Target, 4-carboxymuconolactone decarboxylase: MASDRTREVMYMAEDRYQQGLEKLKELTLSGDENPTGEMDIGEGFKDIAPDLSKYVVEFAFGEIYSRPGLDNKQKVLTTITALVAQGKPQIEMHIKTGLNVGLTPDEIVGCIMHLIPYTGFPSVLNALTVAKKVFAERGVSVTLPDDN

Starting binder, a 94-residue minibinder: SVTFDSPEEQREFYRVLVKLTTRILKLARIRYRQLRASKGASRAAIRQARRDTRLARRYRRLASRALRRGEALPDDENLEILDFIIDFYKRLKQ

Predicted starting complex, target first:
Amino acid sequence: MASDRTREVMYMAEDRYQQGLEKLKELTLSGDENPTGEMDIGEGFKDIAPDLSKYVVEFAFGEIYSRPGLDNKQKVLTTITALVAQGKPQIEMHIKTGLNVGLTPDEIVGCIMHLIPYTGFPSVLNALTVAKKVFAERGVSVTLPDDN
Amino acid sequence: SVTFDSPEEQREFYRVLVKLTTRILKLARIRYRQLRASKGASRAAIRQARRDTRLARRYRRLASRALRRGEALPDDENLEILDFIIDFYKRLKQ
């Protein structure tokens, strides 16, 4: 009885999949938003790749997102940067994740604008279009200077 | 009962308890903050998040002390912490 509980708990400490679920819940917990459906972990592909979500959960979240050194805000900004540069549609769920972990709309826009010299205007314009959509859905906005 | 074959086994057990209660404390605080900010949040969910925060902090403190002193906790406290950890992760999966 006690040894079974001990074994289970010791296993939880080393289980990369469980660590991934912890990190995922940490990244998708929001007060009045249903963000868990927005973190695409490959569950929409269960009919053709049933093990994909397991790999996403245990490696991307259990290993990489769980590395020490950067906090969640810094990790999300790093991910957004890479996805803007590559023009990937997955940027939407990471903008949502950024808001969930406490990045402000100003910080997210600042990150995207910072990339203009390195990625060019088209990638930035595409990313800002997605950010604008997410901000509208969340009822949040950037702080604008006086527009006279 | 929770027993140890060596001092190293005992230290590893409490290192794991500290690790997991620290993770739970972080998650419970985040959940509590989000529920407090949410419109129409369940009062029961808020109470659960508060209880999880309080228990995780207490159990982390107990496990940390046991690790520093090299002294095992009483059996009932070890089992209480193990049951809390197992129950929390069961609820997390839901």

The site is a mostly helical stretch at the target's N-terminus, faced by the binder's first and third helices. Target Val9, Met10, Met12, Ala13 and Leu29 offer nonpolar surface, with Arg5, Glu8, Glu22 and Glu26 among the charges nearby. Structures and binding effects here are computed, not observed. Every swap is in the binder and is judged against the working design, the best so far.

The first design is Ser38Phe + Leu82Gly. Ser38, in a loop, has no lasting target contact, while Leu82 on helix 3 rests against target Arg5, Thr6 and Val9. Per the model, binding moves downward, and no reliable pose emerges. Glycine removes a packing side chain and loosens helices, making it the likelier cause.

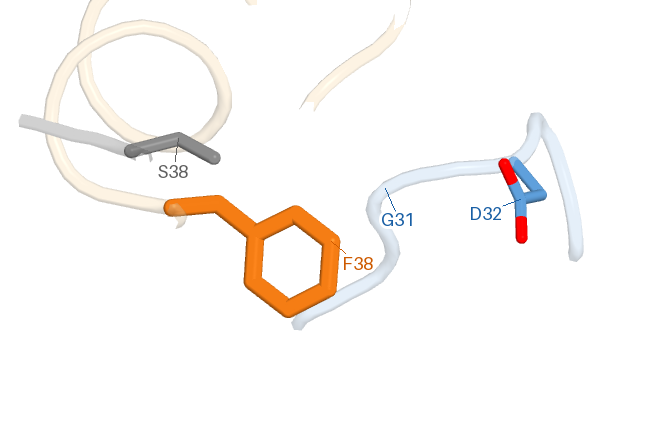
Ser38Phe near target Gly31 and Asp32, with the old side chain gray, the new one orange and target residues blue. In every panel, a dashed line is a polar contact in that particular model; a bond that most other predictions lack is treated as absent in the text.

Leu17Met + Tyr89Lys changes a helix 1 leucine that grazes target Val9 and a helix 3 tyrosine that lies on target Met12 and hydrogen-bonds to Glu22. The variant is predicted to bind less strongly than the working design. Its placement is uncertain, perhaps because lysine cannot cover methionine as a ring does.

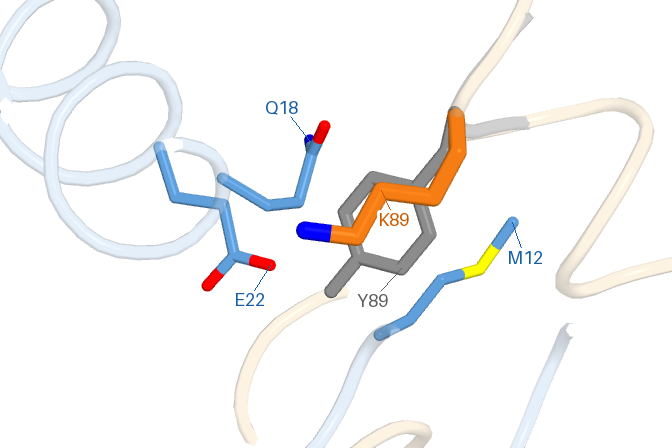
Tyr89Lys, overlaid on the earlier pose, with target Met12, Gln18 and Glu22.

Leu27Lys replaces a helix 1 side chain lying against target Glu22 and Glu26. In the model, this binder underperforms the working design and has no settled pose. Lysine looks like a natural partner for those acids, so the contacts do not explain the loss.

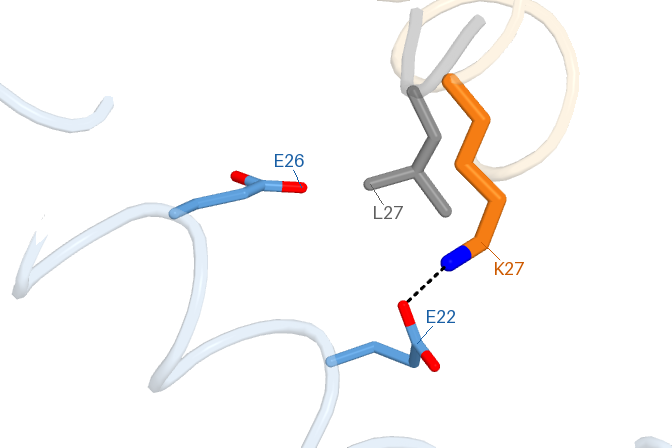
Leu27Lys beside target Glu22 and Glu26.

Leu20His alters the helix 1 residue that sits on target Val9 and Ala13. Predicted binding is reduced, with no dependable pose. A polar ring probably suits this nonpolar patch poorly.

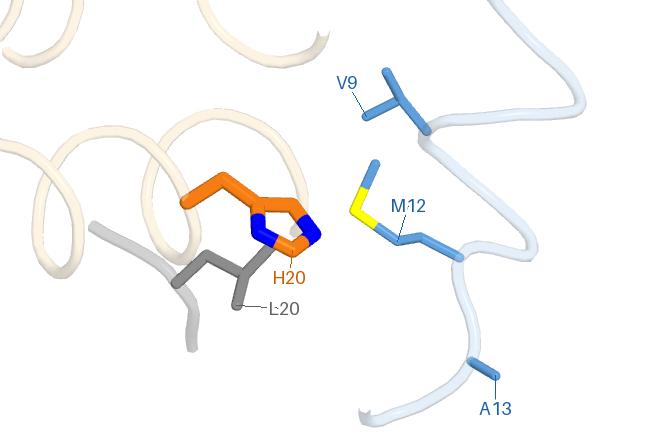
Leu20His with target Val9, Met12 and Ala13.

Arg23His + Arg31Thr removes two helix 1 arginines. Arg23 touches target Gln19 and forms a salt bridge with Glu22, whereas Arg31 has no regular partner. Affinity is estimated to be lower than the working design's, and the pose is unresolved. Histidine, shorter and mostly neutral, probably cannot keep the bridge.

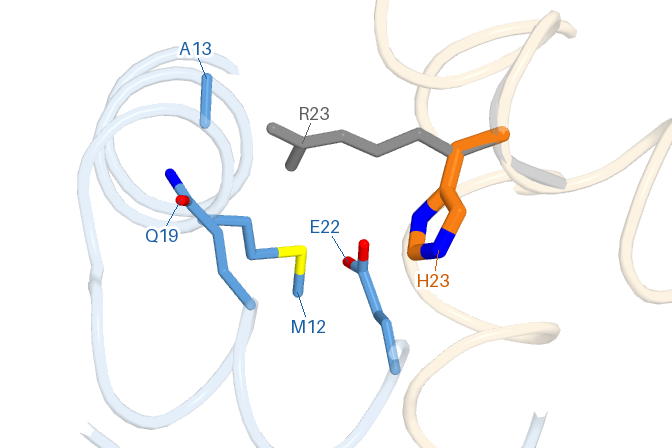
Arg23His, overlaid on the earlier pose, with target Ala13, Gln19 and Glu22.

Leu20Gly returns to the leucine over target Val9 and Ala13. The swap is predicted to weaken binding, and the binder is not reliably placed. With the histidine result, this suggests that the patch needs nonpolar bulk, though glycine may also destabilize the helix.

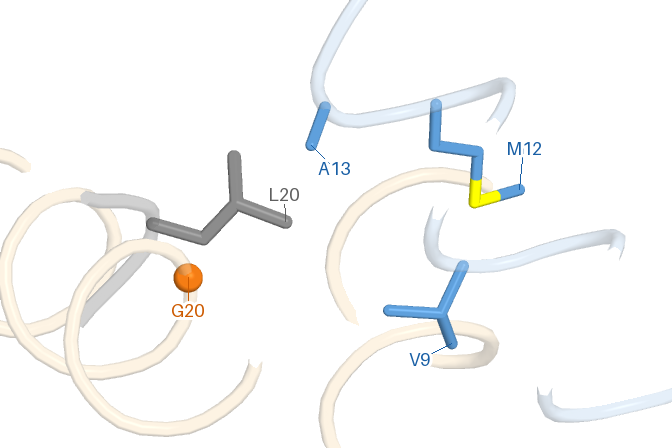
Leu20Gly with target Val9, Met12 and Ala13.

Glu12Tyr + Arg23Asp changes a helix 1 acid that sits near the like charge of target Glu14, and the arginine paired with target Glu22. Modelled binding moves downward, with no clear pose. Aspartate would turn attraction to Glu22 into repulsion, possibly outweighing any relief near Glu14.

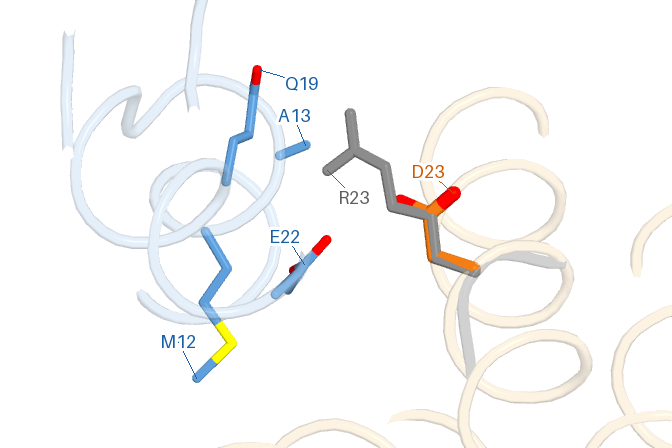
Arg23Asp, overlaid on the earlier pose, with target Ala13, Gln19 and Glu22.

Leu27Pro + Lys93Tyr swaps the leucine against target Glu22 and Glu26, and a helix 3 lysine that brushes target Gln18. By the prediction, the variant seems to bind less strongly than the working design. Its pose is undetermined, and proline may well distort helix 1.

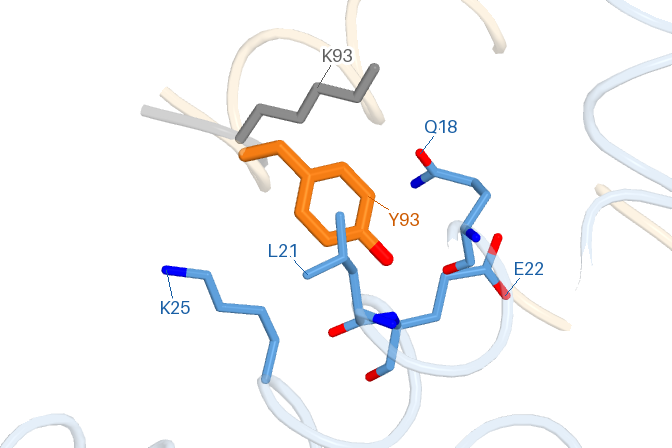
Lys93Tyr, overlaid on the earlier pose, with target Gln18, Leu21, Glu22 and Lys25.

Leu20Phe + Arg23Asn + Gln34Ser + Asp83Phe revisits the contacts with target Val9, Ala13 and Glu22. Gln34 on helix 1 lies along target Leu29 to Gly31 and bonds to the Leu29 backbone, and Asp83 on helix 3 pairs with target Arg5. This binder is predicted to underperform the working design, which is still the starting one. No firm pose results, and although the charge pairs are presumably lost, no single swap can be blamed.

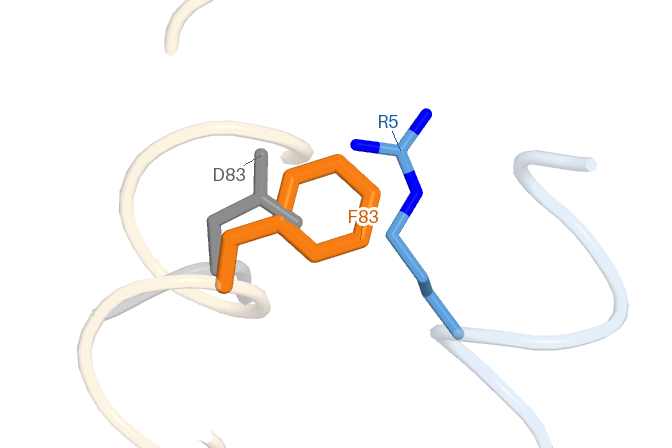
Asp83Phe, overlaid on the earlier pose, with target Arg5.

Ala37Arg + Ile85Val changes a helix 1 alanine with no consistent contact and a helix 3 isoleucine on target Val9. Predicted binding is improved, and this becomes the working design. Val85 still meets Val9, and Arg37 has no stable partner here. Elsewhere, binder Lys19 gains a salt bridge with target Glu14, and binder Glu12 no longer crowds that acid. A small shift in seating may be responsible, but neither swap is isolated.

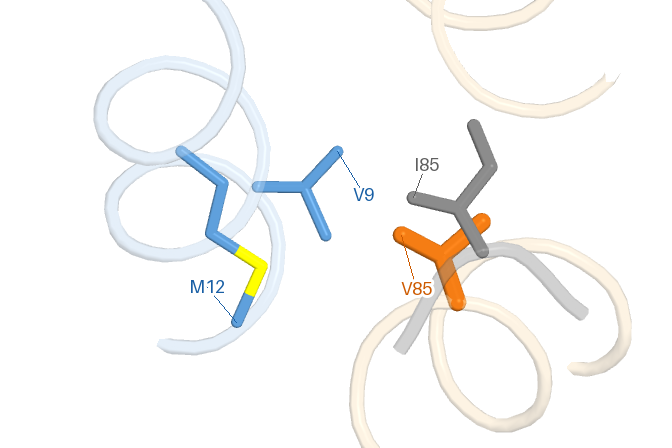
Ile85Val with target Val9 and Met12.

Lys19Gln neutralizes the helix 1 lysine now paired with target Glu14. Affinity is estimated to be higher than the working design's, so the swap is kept. Gln19 only skims target Ala13. The contacts do not explain the gain, though an exposed salt bridge often contributes little.

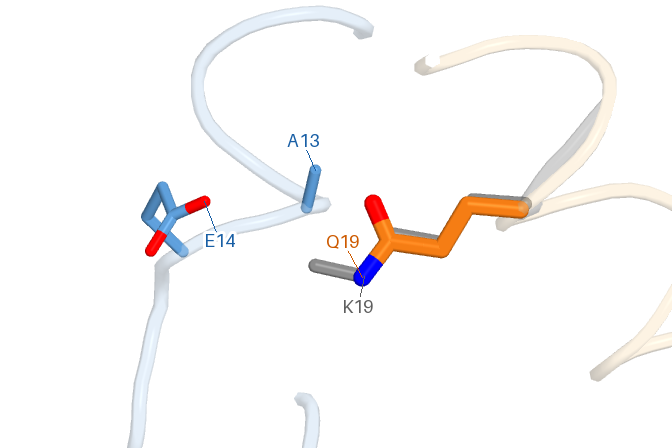
Lys19Gln with target Ala13 and Glu14.

Arg23Ala + Ile30Arg + Leu79Asp + Val85Ile spans both helices. Arg23 now bonds to the target's Ala13 backbone as well as Glu22, and Ile30 lies on target Glu26 and Leu29. On helix 3, Leu79 touches target Ala2 and Val85 touches Val9. The set is predicted to weaken binding greatly, leaving no trustworthy pose. Losing Arg23 and charging a nonpolar contact are both plausible causes.

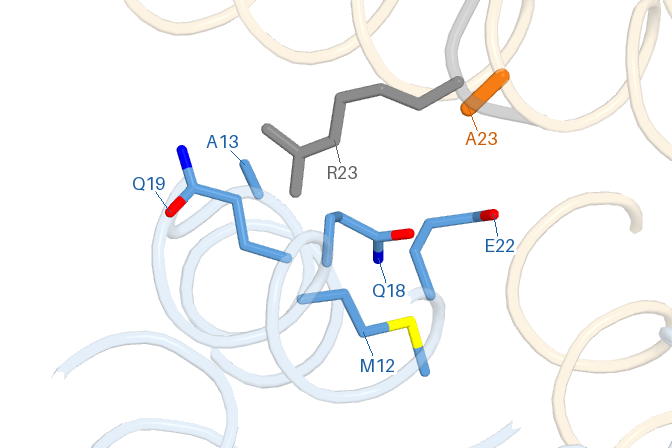
Arg23Ala with target Ala13, Gln19 and Glu22.

Arg31Ile + Leu79Asp + Ile86Arg + Tyr89Phe falls mostly on helix 3. Arg31 grazes target Leu29, Leu79 touches Ala2, Ile86 covers Arg5, Glu8 and Val9, and Tyr89 meets Met12 and Gln18 while bonding to Glu22. Per the model, binding moves upward, and all four swaps carry forward. Asp79 forms a salt bridge with target Arg5, and Arg86 with Glu8. Phe89 keeps Met12 and Gln18 but releases Glu22, while Ile31 still only brushes Leu29. Binder Glu9 gains hydrogen bonds to target Ser3 and Thr6, as some helix 1 packing on target Ala13 and Glu26 fades. Matching the charges on the target's first helix probably helps, and Asp79 alone is unlikely to explain the previous loss.

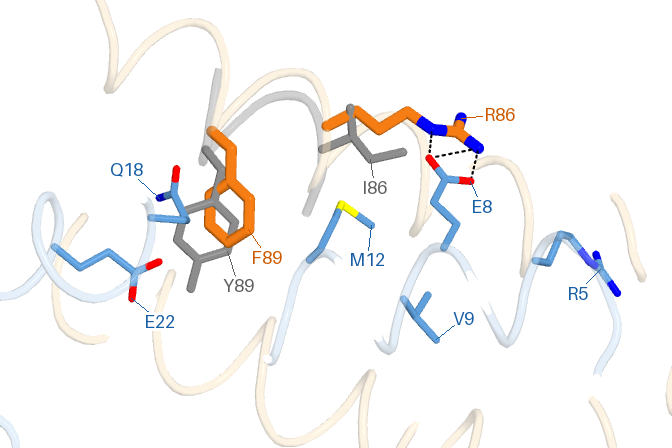
Tyr89Phe and Ile86Arg with target Arg5, Glu8, Met12, Gln18 and Glu22.

Val85Ile + Lys93Leu alters helix 3 residues that now rest on target Met12 and Leu21, respectively. The variant is predicted to bind far less strongly than the working design, with no credible pose. Both designs that restore Ile85 fare much worse, hinting at limited room, but each carries other swaps.

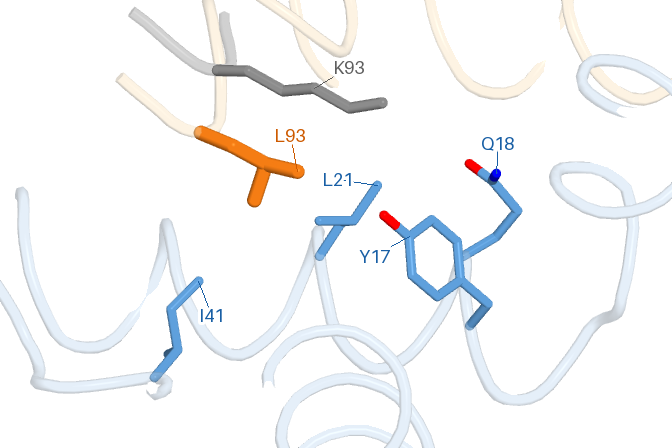
Lys93Leu with target Tyr17, Gln18 and Leu21.

Thr3Glu + Glu9Arg + Ile30Pro + Arg37Asn changes a loop threonine with no regular contact and three helix 1 residues. Glu9 bonds to target Ser3 and Thr6, and Ile30 lies on Glu26 and Leu29. Arg37 by now reaches the target's Leu29 and Ser30 backbone and pairs with Asp32. In the model, this binder falls far short of the working design and cannot be placed with confidence. The set probably disrupts polar anchors at both ends of the helix, and proline may kink it.

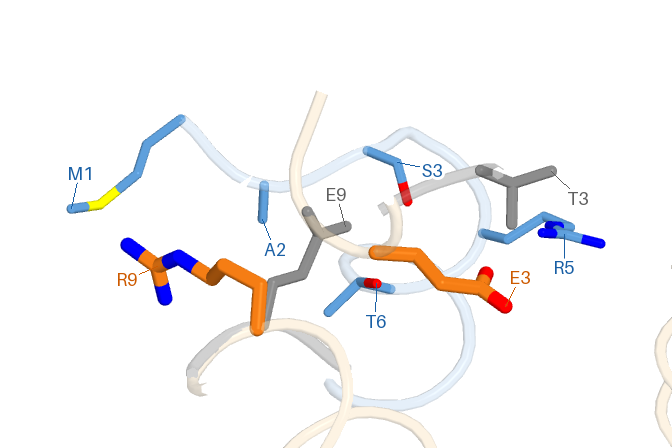
Glu9Arg and Thr3Glu, overlaid on the earlier pose, with target Ala2, Ser3, Arg5 and Thr6.

Arg86Ile + Phe89Tyr restores two starting residues where arginine pairs with target Glu8 and phenylalanine lies on Met12 and Gln18. Predicted binding is reduced. Ile86 again covers target Arg5, Glu8 and Val9, Tyr89 bonds to Glu22, and binder Asp83 regains target Arg5. However, the Glu8 bridge goes, as do binder Glu9's bonds to target Ser3 and Thr6. Those polar links seem worth more than the recovered contacts, though the two swaps cannot be separated.

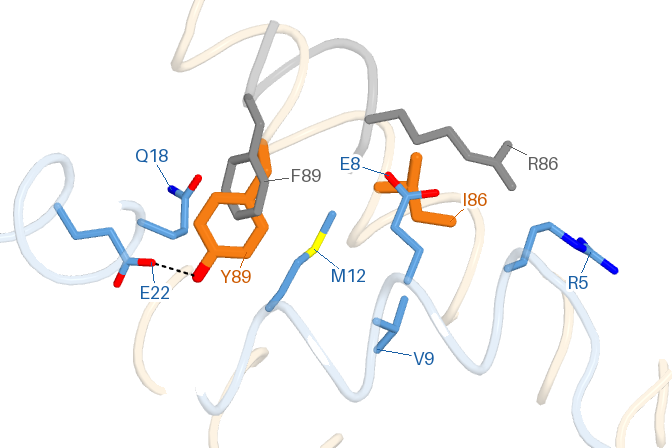
Phe89Tyr and Arg86Ile with target Arg5, Glu8, Val9, Met12 and Glu22.

Leu27Thr + Gln34Tyr changes helix 1 residues that now touch target Glu22 and Lys25, and target Leu29, respectively. Affinity is estimated to be higher than the working design's, and both swaps stay. Thr27 touches only Lys25, Tyr34 rests on Leu29, and binder Arg23 now lies against target Glu22. The smaller threonine may make room for Arg23, which lysine would crowd and repel, or the ring may cover Leu29 better.

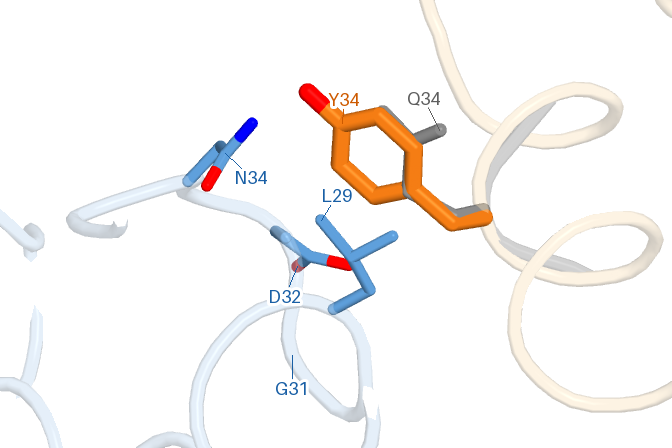
Gln34Tyr with target Leu29, Gly31, Asp32 and Asn34.

That design is the best overall, with a confidently modelled interface and predicted binding far better than the start's: SVTFDSPEEQREFYRVLVQLTTRILKTARIIYRYLRRSKGASRAAIRQARRDTRLARRYRRLASRALRRGEALPDDENDEILDFVRDFFKRLKQ

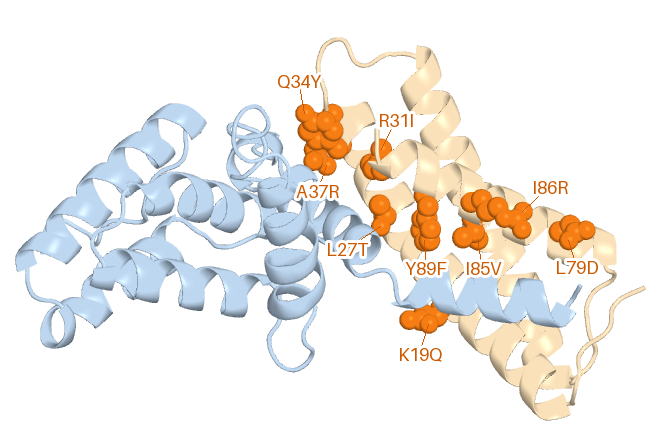
The final complex, target pale blue and binder pale orange, with side chains that differ from the start as orange spheres.

The predictions favor a nonpolar center flanked by matched charges. Binder Leu20 covers target Val9, Met12 and Ala13, supported by Phe13 and Val16. A small side chain at binder position 85 and a ring at 89 suit target Met12, Leu82 rests on target Arg5, and Ile30 and Tyr34 cover target Leu29. Around these, the favored binder has acids at 75 and 79 for target Arg5, Glu9 for Ser3 and Thr6, and arginines at 86 for Glu8, 23 for Glu22 and 37 for Asp32. Many of these preferences rest on combined swaps or modelled contacts alone.

The predictions disfavor histidine or glycine at binder position 20 and lysine at 27, each tested singly. Less directly, they argue against replacing Arg23 or putting glycine or proline into the contact helices. A nearby target acid does not always call for a positive partner, since neutral glutamine is favored over lysine at binder position 19.